# A two-helix minibinder against a chromosome partitioning protein

The binder covers a patch of a chromosome partitioning protein built around a short, valine-rich strand. On one side, a helix and its neighboring loops present a leucine among charged side chains and accessible backbone groups. On the other, a second helix offers threonines and glutamines and leads toward a phenylalanine, which forms a hydrophobic area with the valines.

Target sequence: MTKIISFIGQKGGSGKSTIAVHFAMEALLSQEGCQVAIIDMDPQGSVLEWSRMRKDANPVVVSATAKTLEQTLKQAQEEGFDYVVVDTPGRQDTTLIELVSAMSDLILLPLRPSLFDVRAVAGTITLLNAKACKMRFLLSQTPARGNQVADAEAYCARAHSEVAITRSKIGYRTAFQKAMIDGQGVQEVGRDGKKGQLEIAGLFEEILDLLGN

Starting binder, 67 residues: MIEEEIEELKEMMKEAARMIKEVEKMEDKTKDEEMQEELQEILKSLQSLIFILFSAIKKLKKKMRKE

Predicted starting complex, target first:
């Protein structure tokens, strides 16, 4: 049965596309014979460009718009894909958010541990149908030190109590940026990618536990 | 050779993906509803082609491993 995981962000800078790509790569590389698709809804096509630089056809990257998303998801399901990762556009409207909420098994909301980002997500939460789909905040681009992560968690727990936060965090790491430029995942770049790879693997395991329950 | 066929199919997938982006741009710019419906049908066919090409590549790779 196809698992549909959608990444929604209010604006750029949270690493949404990078995390979506790496989640898809973890599914592909950690599970033998796994078929993975990424639906790239960004008008600039950044994930599609990443895939163009790859030698392997898996993960399959296909673009979609709000008008074609539902049909594209159904085609991937009919073709027996194990995972479909949806990278939503930076600008979202009510119709798209409702469609993604209805079709996804899980919605991930990457946020930097910034009060501006955490406050800005309120409008997105209002539009999402949390009762119809599981949602999780994912703190990303986290600093190595300081109180920012703890402060962001506390704020989300008070202000957005209906949406849980993942235990996994994705740190700020140049290895992610380099992998994206080269059409790779951090899982493929050796020692420089190891810390990022461990973070993505932990996230992937956490998400699988959520989907299995 | 099967290896050359697989690479050609991969190139066809990349071309289909590029065509989808071009048709999406056309759909976004056109105001004619009948034309928009035709472009959406074209998108459906191109998206289906990508998945079919991927399936063909998988079948060919299985044949290589059995040889």
């Amino acid at each position: 049965m196809t698992k549909i995981i959608s990444f929604i962000g209010q604006k750029g800078g949270s690493g949404k596309s990078t995390i979506a790509v790496h989640f898809a790569m973890e599914a592909l590389l950690s599970q033998e014979g796994c078929q993975v698709a990424i639906i790239d809804m960004d008008p600039q096509g950044s994930v599609l460009e990443w895939s163009r630089m790859r030698k392997d056809a898996n993960p399959v990257v296909v673009s979609a718009t709000a008008k074609t998303l539902e049909q594209t998801l159904k085609q991937a399901q009919e073709e027996g894909f194990d995972y479909v990762v949806v990278d939503t556009p930076g600008r979202q409207d009510t119709t798209l958010i409702e469609l993604v909420s209805a079709m996804s098994d899980l919605i991930l909301l990457p946020l930097r541990p910034s009060l501006f980002d955490v406050r800005a997500v309120a409008g997105t939460i209002t539009l999402l149908n949390a009762k119809a789909c599981k949602m999780r905040f994912l703190l990303s681009q986290t600093p190595a030190r300081g109180n920012q992560v703890a402060d962001a968690e506390a704020y989300c727990a008070r202000a957005h109590s209906e949406v849980a936060i993942t235990r996994s965090k994705i740190g700020y790491r140049t290895a992610f940026q380099k992998a994206m430029i080269d059409g790779q995942g951090v899982q493929e770049v050796g020692r420089d990618g190891k810390k990022g790879q461990l973070e993505i693997a932990g996230l992937f395991e956490e998400i699988l536990d959520l989907l299995g329950n | 050779m099967i290896e050359e066929e697989i690479e050609e199919l991969k190139e066809m997938m990349k071309e289909a993906a590029r065509m989808i982006k071009e048709v999406e741009k056309m759909e976004d710019k056109t105001k004619d509803e009948e034309m928009q419906e035709e472009l959406q049908e074209i998108l459906k066919s191109l998206q289906s082609l990508i998945f079919i090409l991927f399936s063909a590549i998988k079948k060919l790779k299985k044949k290589m491993r059995k040889e």

Binder helix 1 runs over the target's P43 to A57 region and reaches the strand, V60 to S63. Binder helix 2 covers that strand and the target's T68 to F81 region. Every structure and outcome here reflects a computational model's view of the interface, and none comes from an experiment. Each variant is made from, and compared with, the best design so far, called the current lead. Swaps are always in the binder.

## K14->Y, K44->S and I50->F

In the starting design, K14 grazes target R52 and R54, and I50 lies at the edge of target V60 and V62. K44 rests on target Q71 and hydrogen bonds through its backbone to target Q75.

The calculation strongly disfavors this variant, and the starting design stays. No reliable pose emerges. Two new aromatic rings may crowd the interface, but their effects cannot be separated from that of shortening residue 44.

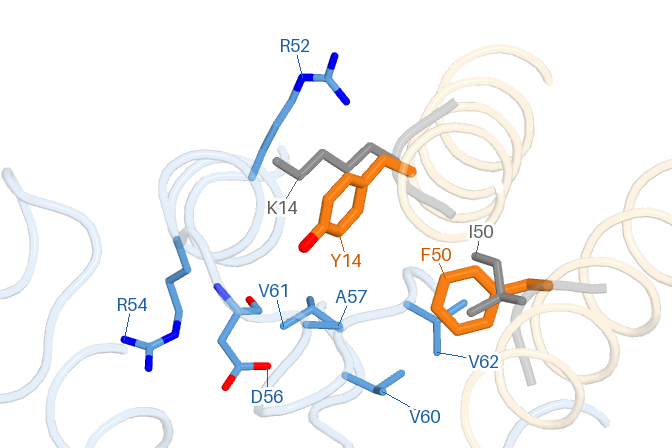
K14->Y and I50->F near target R52, R54, V60 and V62, with old side chains in gray, new ones in orange and target residues in blue. Throughout, dashed lines are the polar contacts of just the one model drawn; a bond that most other predictions lack is treated as absent in the text.

## Q40->E, Q47->E and F54->P

Q40 only brushes target K67. Q47 lies against target V62 and hydrogen bonds to target T72 and the S63 backbone. F54 covers target Q35, A57, N58, V60 and F81.

Predicted affinity falls, and the swaps are dropped. The model cannot place the binder with confidence. Proline removes a broad ring and tends to break helices, while glutamate lacks glutamine's hydrogen bond donor, so several causes are plausible.

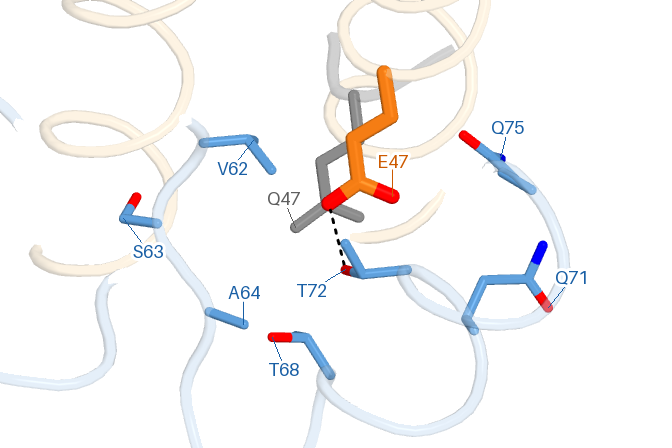
Q47->E beside target V62, S63 and T72.

## A17->Y

A17, on helix 1, makes only glancing contact with target L48. Tyrosine replaces its methyl group with a large aromatic side chain.

The swap is predicted to weaken binding and is not kept. The resulting pose is uncertain, but the ring may be too bulky or rigid for this space.

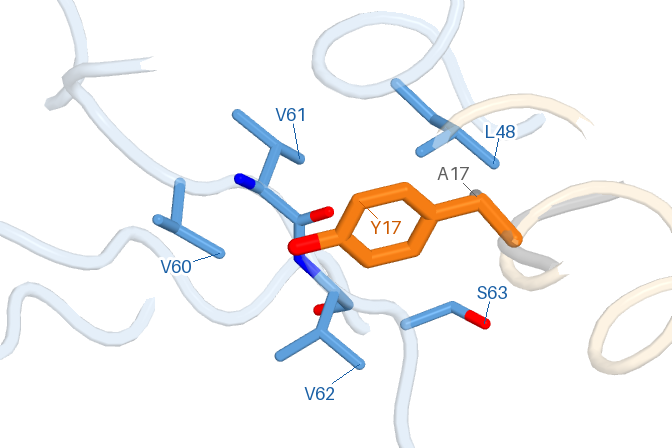
A17->Y, laid onto the earlier design's pose, near target L48 and V60 to S63.

## Q47->N

Q47 sits over target V62, with hydrogen bonds to target T72 and the S63 backbone. Asparagine carries the same amide on a shorter arm.

The predicted effect is positive, and this variant becomes the current lead. N47 keeps the V62 and S63 contacts without the T72 bond. Helix 1 also adjusts: binder K14 bonds to the target R54 backbone and binder A17 meets target L48 and R52, while binder M13, K21 and E24 give up some contact. The shorter amide may let both helices settle more comfortably.

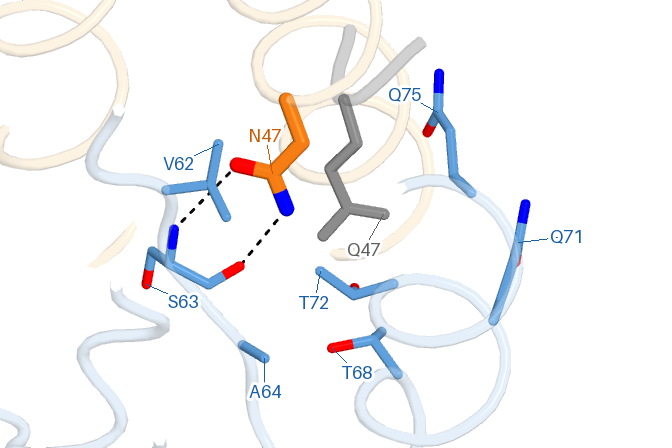
Q47->N beside target V62, S63 and T72.

## K61->R

K61, near the end of helix 2, forms a salt bridge with target D56.

Predicted affinity is essentially unchanged, so the current lead keeps lysine. Arginine makes the same bridge, suggesting that either positive side chain serves here.

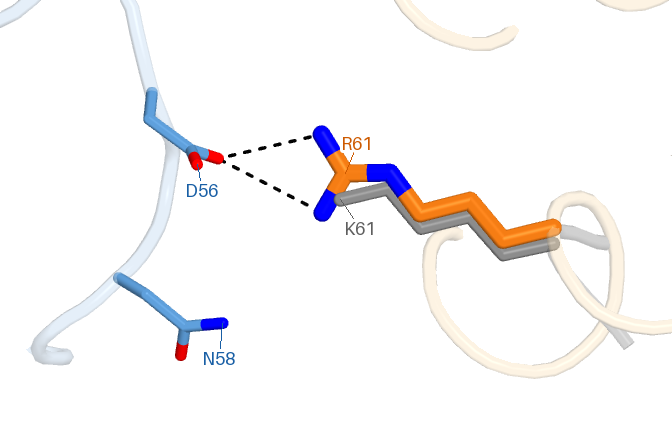
K61->R near target D56 and N58.

## K44->L

In the current lead, K44 lies across target T68 and Q71 and hydrogen bonds to the latter.

The calculation favors leucine, which is carried forward. L44 covers the same residues, and its backbone bonds to target Q75. Binder N47 gains a bond to target T72, while binder S48 loses its bond to Q75. The site probably uses mainly lysine's hydrocarbon stem, a surface that leucine supplies with less flexibility and no charge.

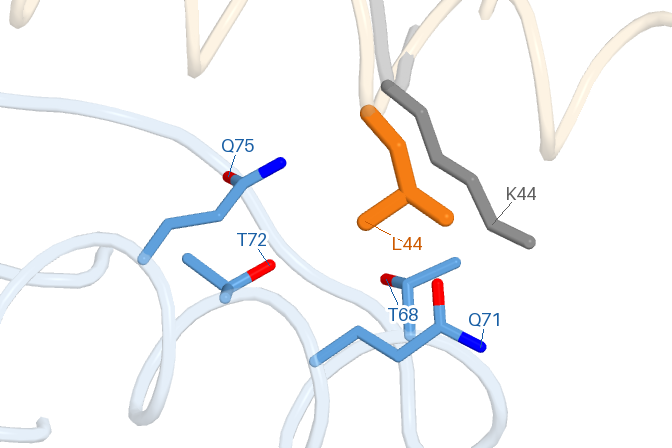
K44->L against target T68, Q71 and Q75.

## M13->Y

M13, on helix 1, rests against A57 in a target loop.

By the model, this variant is less likely to bind, and it is set aside. Y13 still touches A57 and adds hydrogen bonds to target S51 and the V61 backbone. However, binder K14 loses its bond to the target R54 backbone, and binder F54 leaves A57. Fitting the ring may cost its neighbors more than the new bonds return.

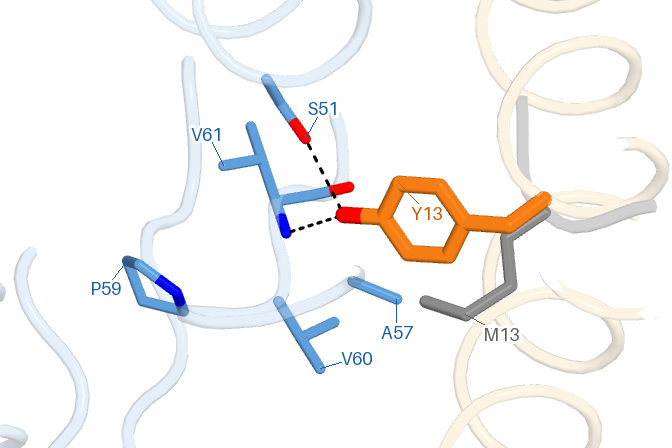
M13->Y among target S51, A57 and V61.

## K10->I, M13->Y and K21->I

All three positions lie along helix 1. K10 hydrogen bonds to the target K55 backbone, M13 touches target A57, and K21 leans on target L48.

Together the swaps are predicted to strengthen binding, and all enter the current lead. I10 rests on target D56, I21 spans target L48 and E49, and Y13 bonds as it did alone. Elsewhere, binder R18 and D28 reach target R52 and P43 respectively, binder A17 leaves L48, and helix 2 rearranges its hydrogen bonds.

Because Y13 alone is disfavored, one or both isoleucines probably supply the gain or help accommodate the ring. Removing lysines may also ease repulsion from the target's basic R52, R54 and K55.

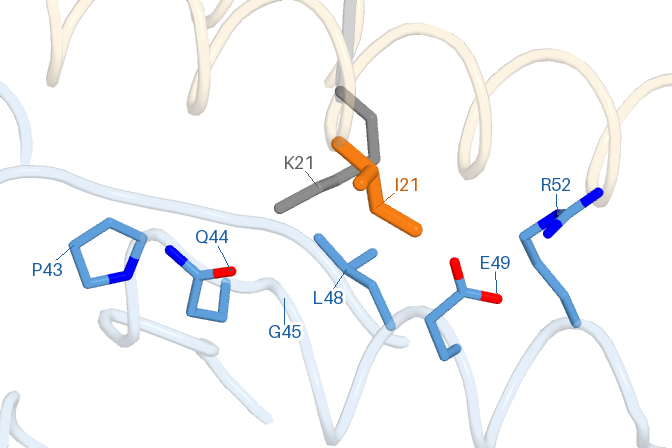
K21->I near target L48, E49 and R52.

## I21->Y, Q40->Y and S48->H

I21 covers target L48 and E49, Q40 lies against target K67 and T68, and S48 hydrogen bonds to target Q75.

Predicted affinity falls sharply, and the current lead stands. Y21 only skims target Q44 and L48, and H48 trades the Q75 bond for faint contact with target Q75 and E79. Y40 keeps the same partners as glutamine. Poor fit at binder positions 21 and 48 is therefore a likely cause, though no swap is isolated.

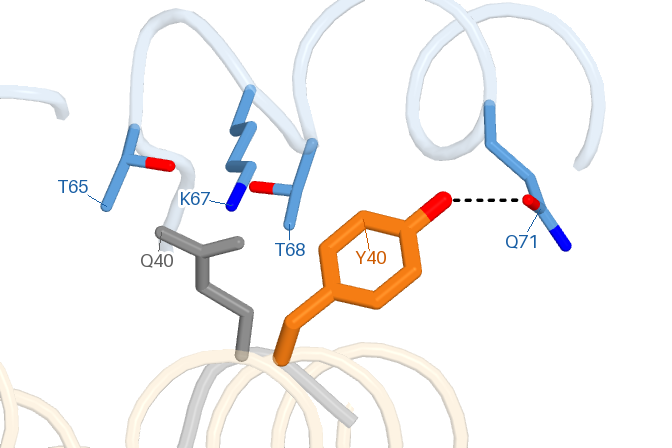
Q40->Y beside target K67 and T68.

## K14->D, R18->D and Q40->D

K14 and R18 both lie against target R52, and K14 hydrogen bonds to that residue and the target R54 backbone. Q40 touches target K67 and T68.

The predicted effect is strongly negative, and no aspartate is kept. D18 does form a salt bridge with R52, but D14 loses lysine's hydrogen bonds and D40 retains only T68. Opposite charge alone seems insufficient: aspartate is short and cannot donate hydrogen bonds to backbone carbonyls.

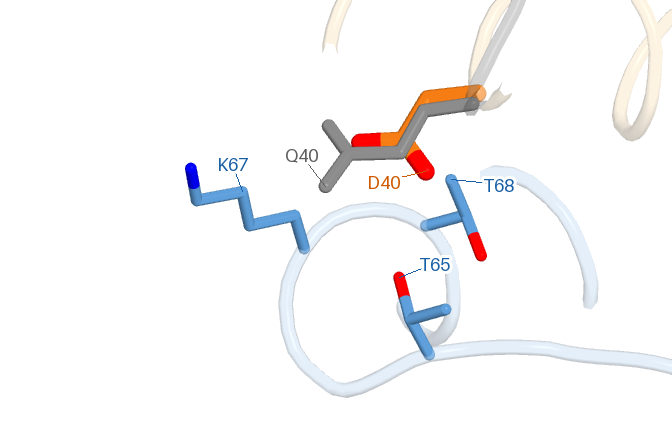
Q40->D near target T65, K67 and T68.

## E24->Q, N47->G and F51->R

E24 hydrogen bonds to target S63, while N47 bonds to that residue's backbone and touches target V62. F51 nestles among target V60, V62, Q75, A76, E79 and F81.

The model finds this variant far less likely to bind, and it is discarded. It yields no dependable pose. Plausibly, arginine brings charge into a largely hydrophobic pocket, while glycine removes the amide and loosens helix 2.

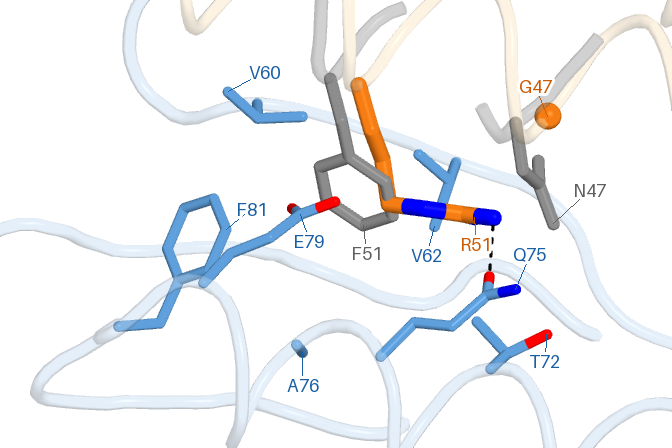
F51->R and N47->G facing target V60, V62, A76 and F81.

## A17->I, R18->Q and E24->V

On helix 1, A17 and R18 both touch target R52. E24 rests on target S63 and hydrogen bonds to it.

Predicted affinity rises, making this the current lead. I17 reaches target L48, R52 and V61, Q18 adds a hydrogen bond to R52, and V24 leaves S63 for target P43. Binder K14 gives up some contact with R52.

Isoleucine may fill space that alanine leaves empty and tyrosine overfills. Glutamine removes a like charge beside R52, and valine suits proline's nonpolar ring. The credit belongs to the combination.

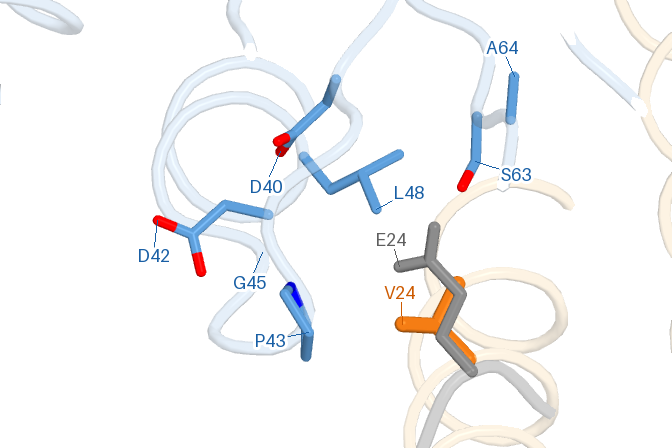
E24->V near target P43, L48 and S63.

## Q40->S

Q40 now touches target T68 at the rim of the interface.

The calculation is indifferent to this swap, so glutamine stays. Serine scarcely reaches target T65 and T68, which suggests that this rim contact contributes little.

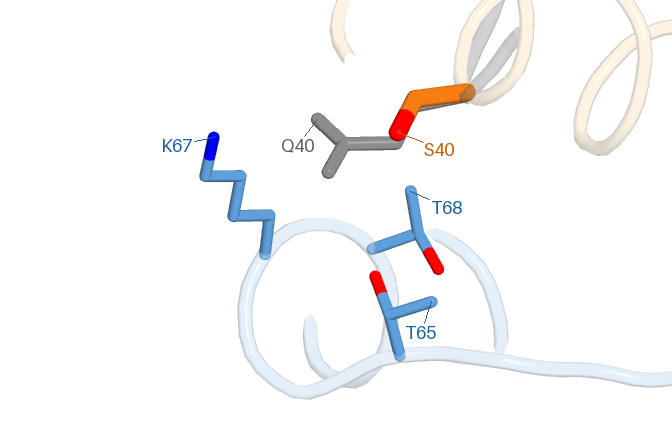
Q40->S beside target T65, K67 and T68.

## I17->V, D28->E and F51->Q

I17 contacts target L48, R52 and V61, and D28 touches target P43. F51 occupies the pocket between the target's strand valines and its Q75 to F81 stretch.

This variant is heavily disfavored by the calculation and goes no further. Q51 keeps only target E79 and F81, V17 no longer reaches V61, and E28 stays on P43. Emptying the hydrophobic pocket is the likeliest cause, although the smaller residue 17 may contribute.

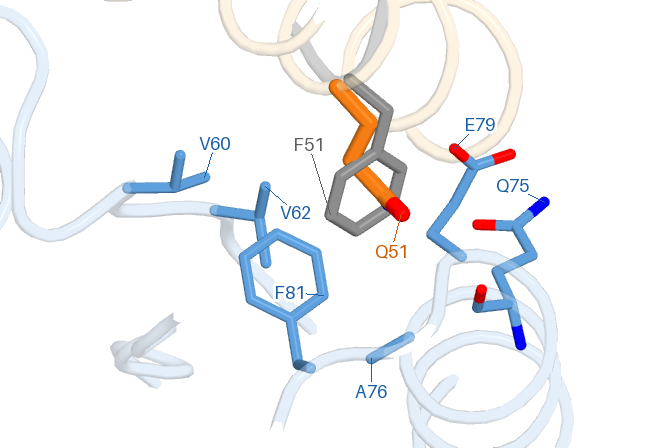
F51->Q among target V60, V62, E79 and F81.

## D28->E, F54->H and K63->L

D28 rests on target P43, and F54 on target Q35, V60 and F81. K63 has no lasting contact with the target.

The predicted effect is neutral, leaving the current lead in place. H54 preserves the V60 and F81 contacts and hydrogen bonds to Q35. E28 stays on P43, and L63 finds no steady partner. Binder position 54 appears to tolerate a more polar ring, perhaps because it borders the hydrophobic area.

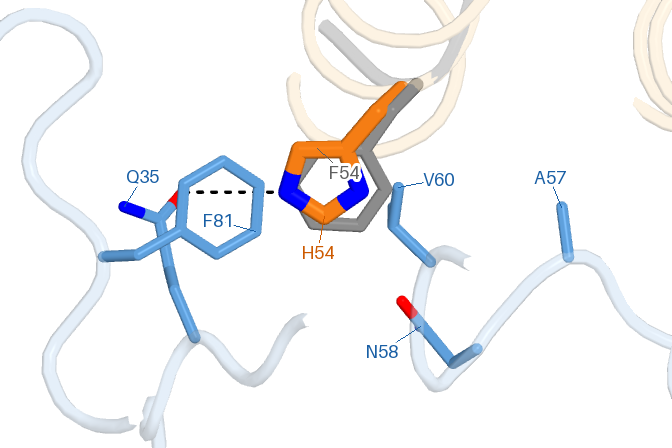
F54->H beside target Q35, V60 and F81.

## L43->Q

L43, on helix 2, lies against target S63.

Predicted binding holds about level, and leucine is retained. Glutamine hydrogen bonds to target S63 and T68 and also touches target A64. These bonds may only repay the cost of taking the amide out of water.

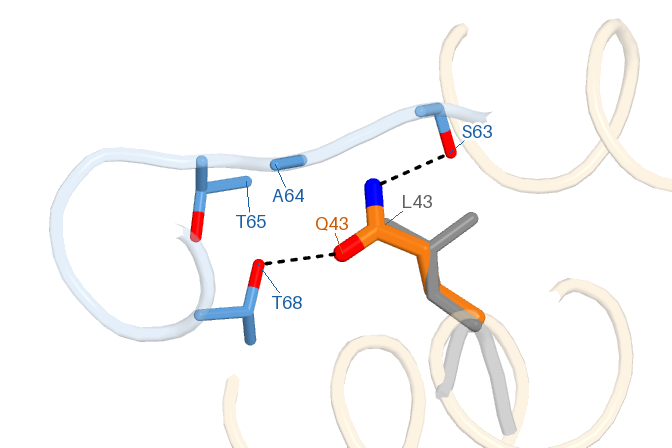
L43->Q near target S63, A64 and T68.

## Y13->R, Q40->L and F54->K

Y13 touches target A57 and bonds to target S51 and the V61 backbone. Q40 meets target T68, and F54 covers target Q35, V60 and F81.

The swaps are predicted to weaken binding and are not adopted. R13 bonds to S51 and to the target backbone at S51, R54 and D56. L40 adds target K67, and K54 keeps phenylalanine's partners while bonding to Q35. The new contacts alone do not explain the decline. Losses nearby may: binder I10 leaves D56, binder K14 loses its R54 bond, and neither R13 nor I17 holds V61.

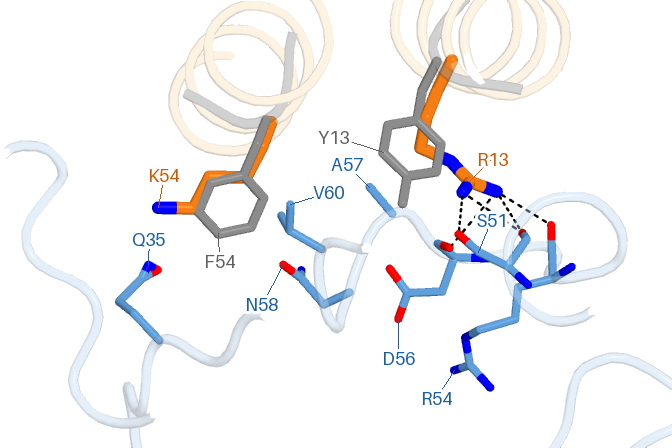
Y13->R and F54->K near target Q35, S51, R54, D56 and V60.

## The resulting design

The best design carries K10->I, M13->Y, A17->I, R18->Q, K21->I, E24->V, K44->L and Q47->N. The calculation strongly favors it over the start and predicts its interface with confidence.

Final binder: MIEEEIEELIEMYKEAIQMIIEVVKMEDKTKDEEMQEELQEILLSLNSLIFILFSAIKKLKKKMRKE

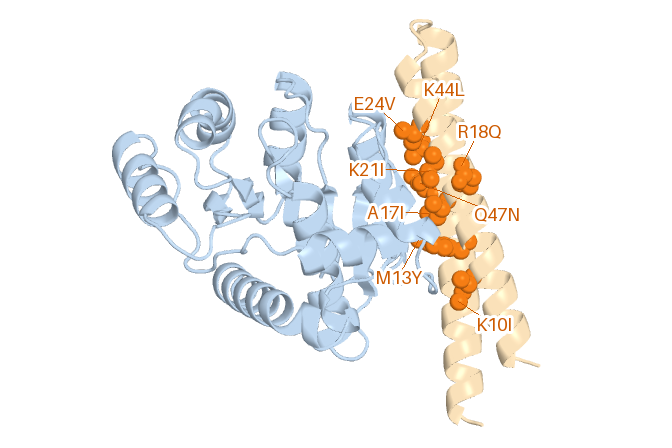
The whole final complex, with the target in pale blue, the binder in pale orange and side chains that differ from the start as orange spheres.

## What this target wants from a binder

On helix 2, the predictions favor phenylalanine at 51, in the pocket lined by target V60, V62, A76 and F81. Single swaps support a short amide at 47, bonding to the target S63 backbone, and leucine at 44, over target T68 and Q71. Phenylalanine or histidine appears acceptable at 54, as does lysine or arginine at 61 opposite target D56. Binder positions 40 and 43 allow some variation.

On helix 1, the predictions favor branched hydrophobic side chains at 10, 17, 21 and 24, covering the target from D56 past L48 to P43. They accompany a neutral amide at 18 beside target R52 and a lysine at 14 that reaches the target backbone. These preferences come from combined swaps, and tyrosine at 13 is favored only alongside I10 and I21.

The predictions argue against tyrosine at binder position 17. Less directly, they also argue against polar or charged residues at 51, proline or glycine within helix 2, bulky rings at 14, 21, 48 or 50, and aspartates placed simply to face positive charges. Extra hydrogen bonds do not by themselves raise predicted affinity, particularly when neighboring contacts are lost in exchange.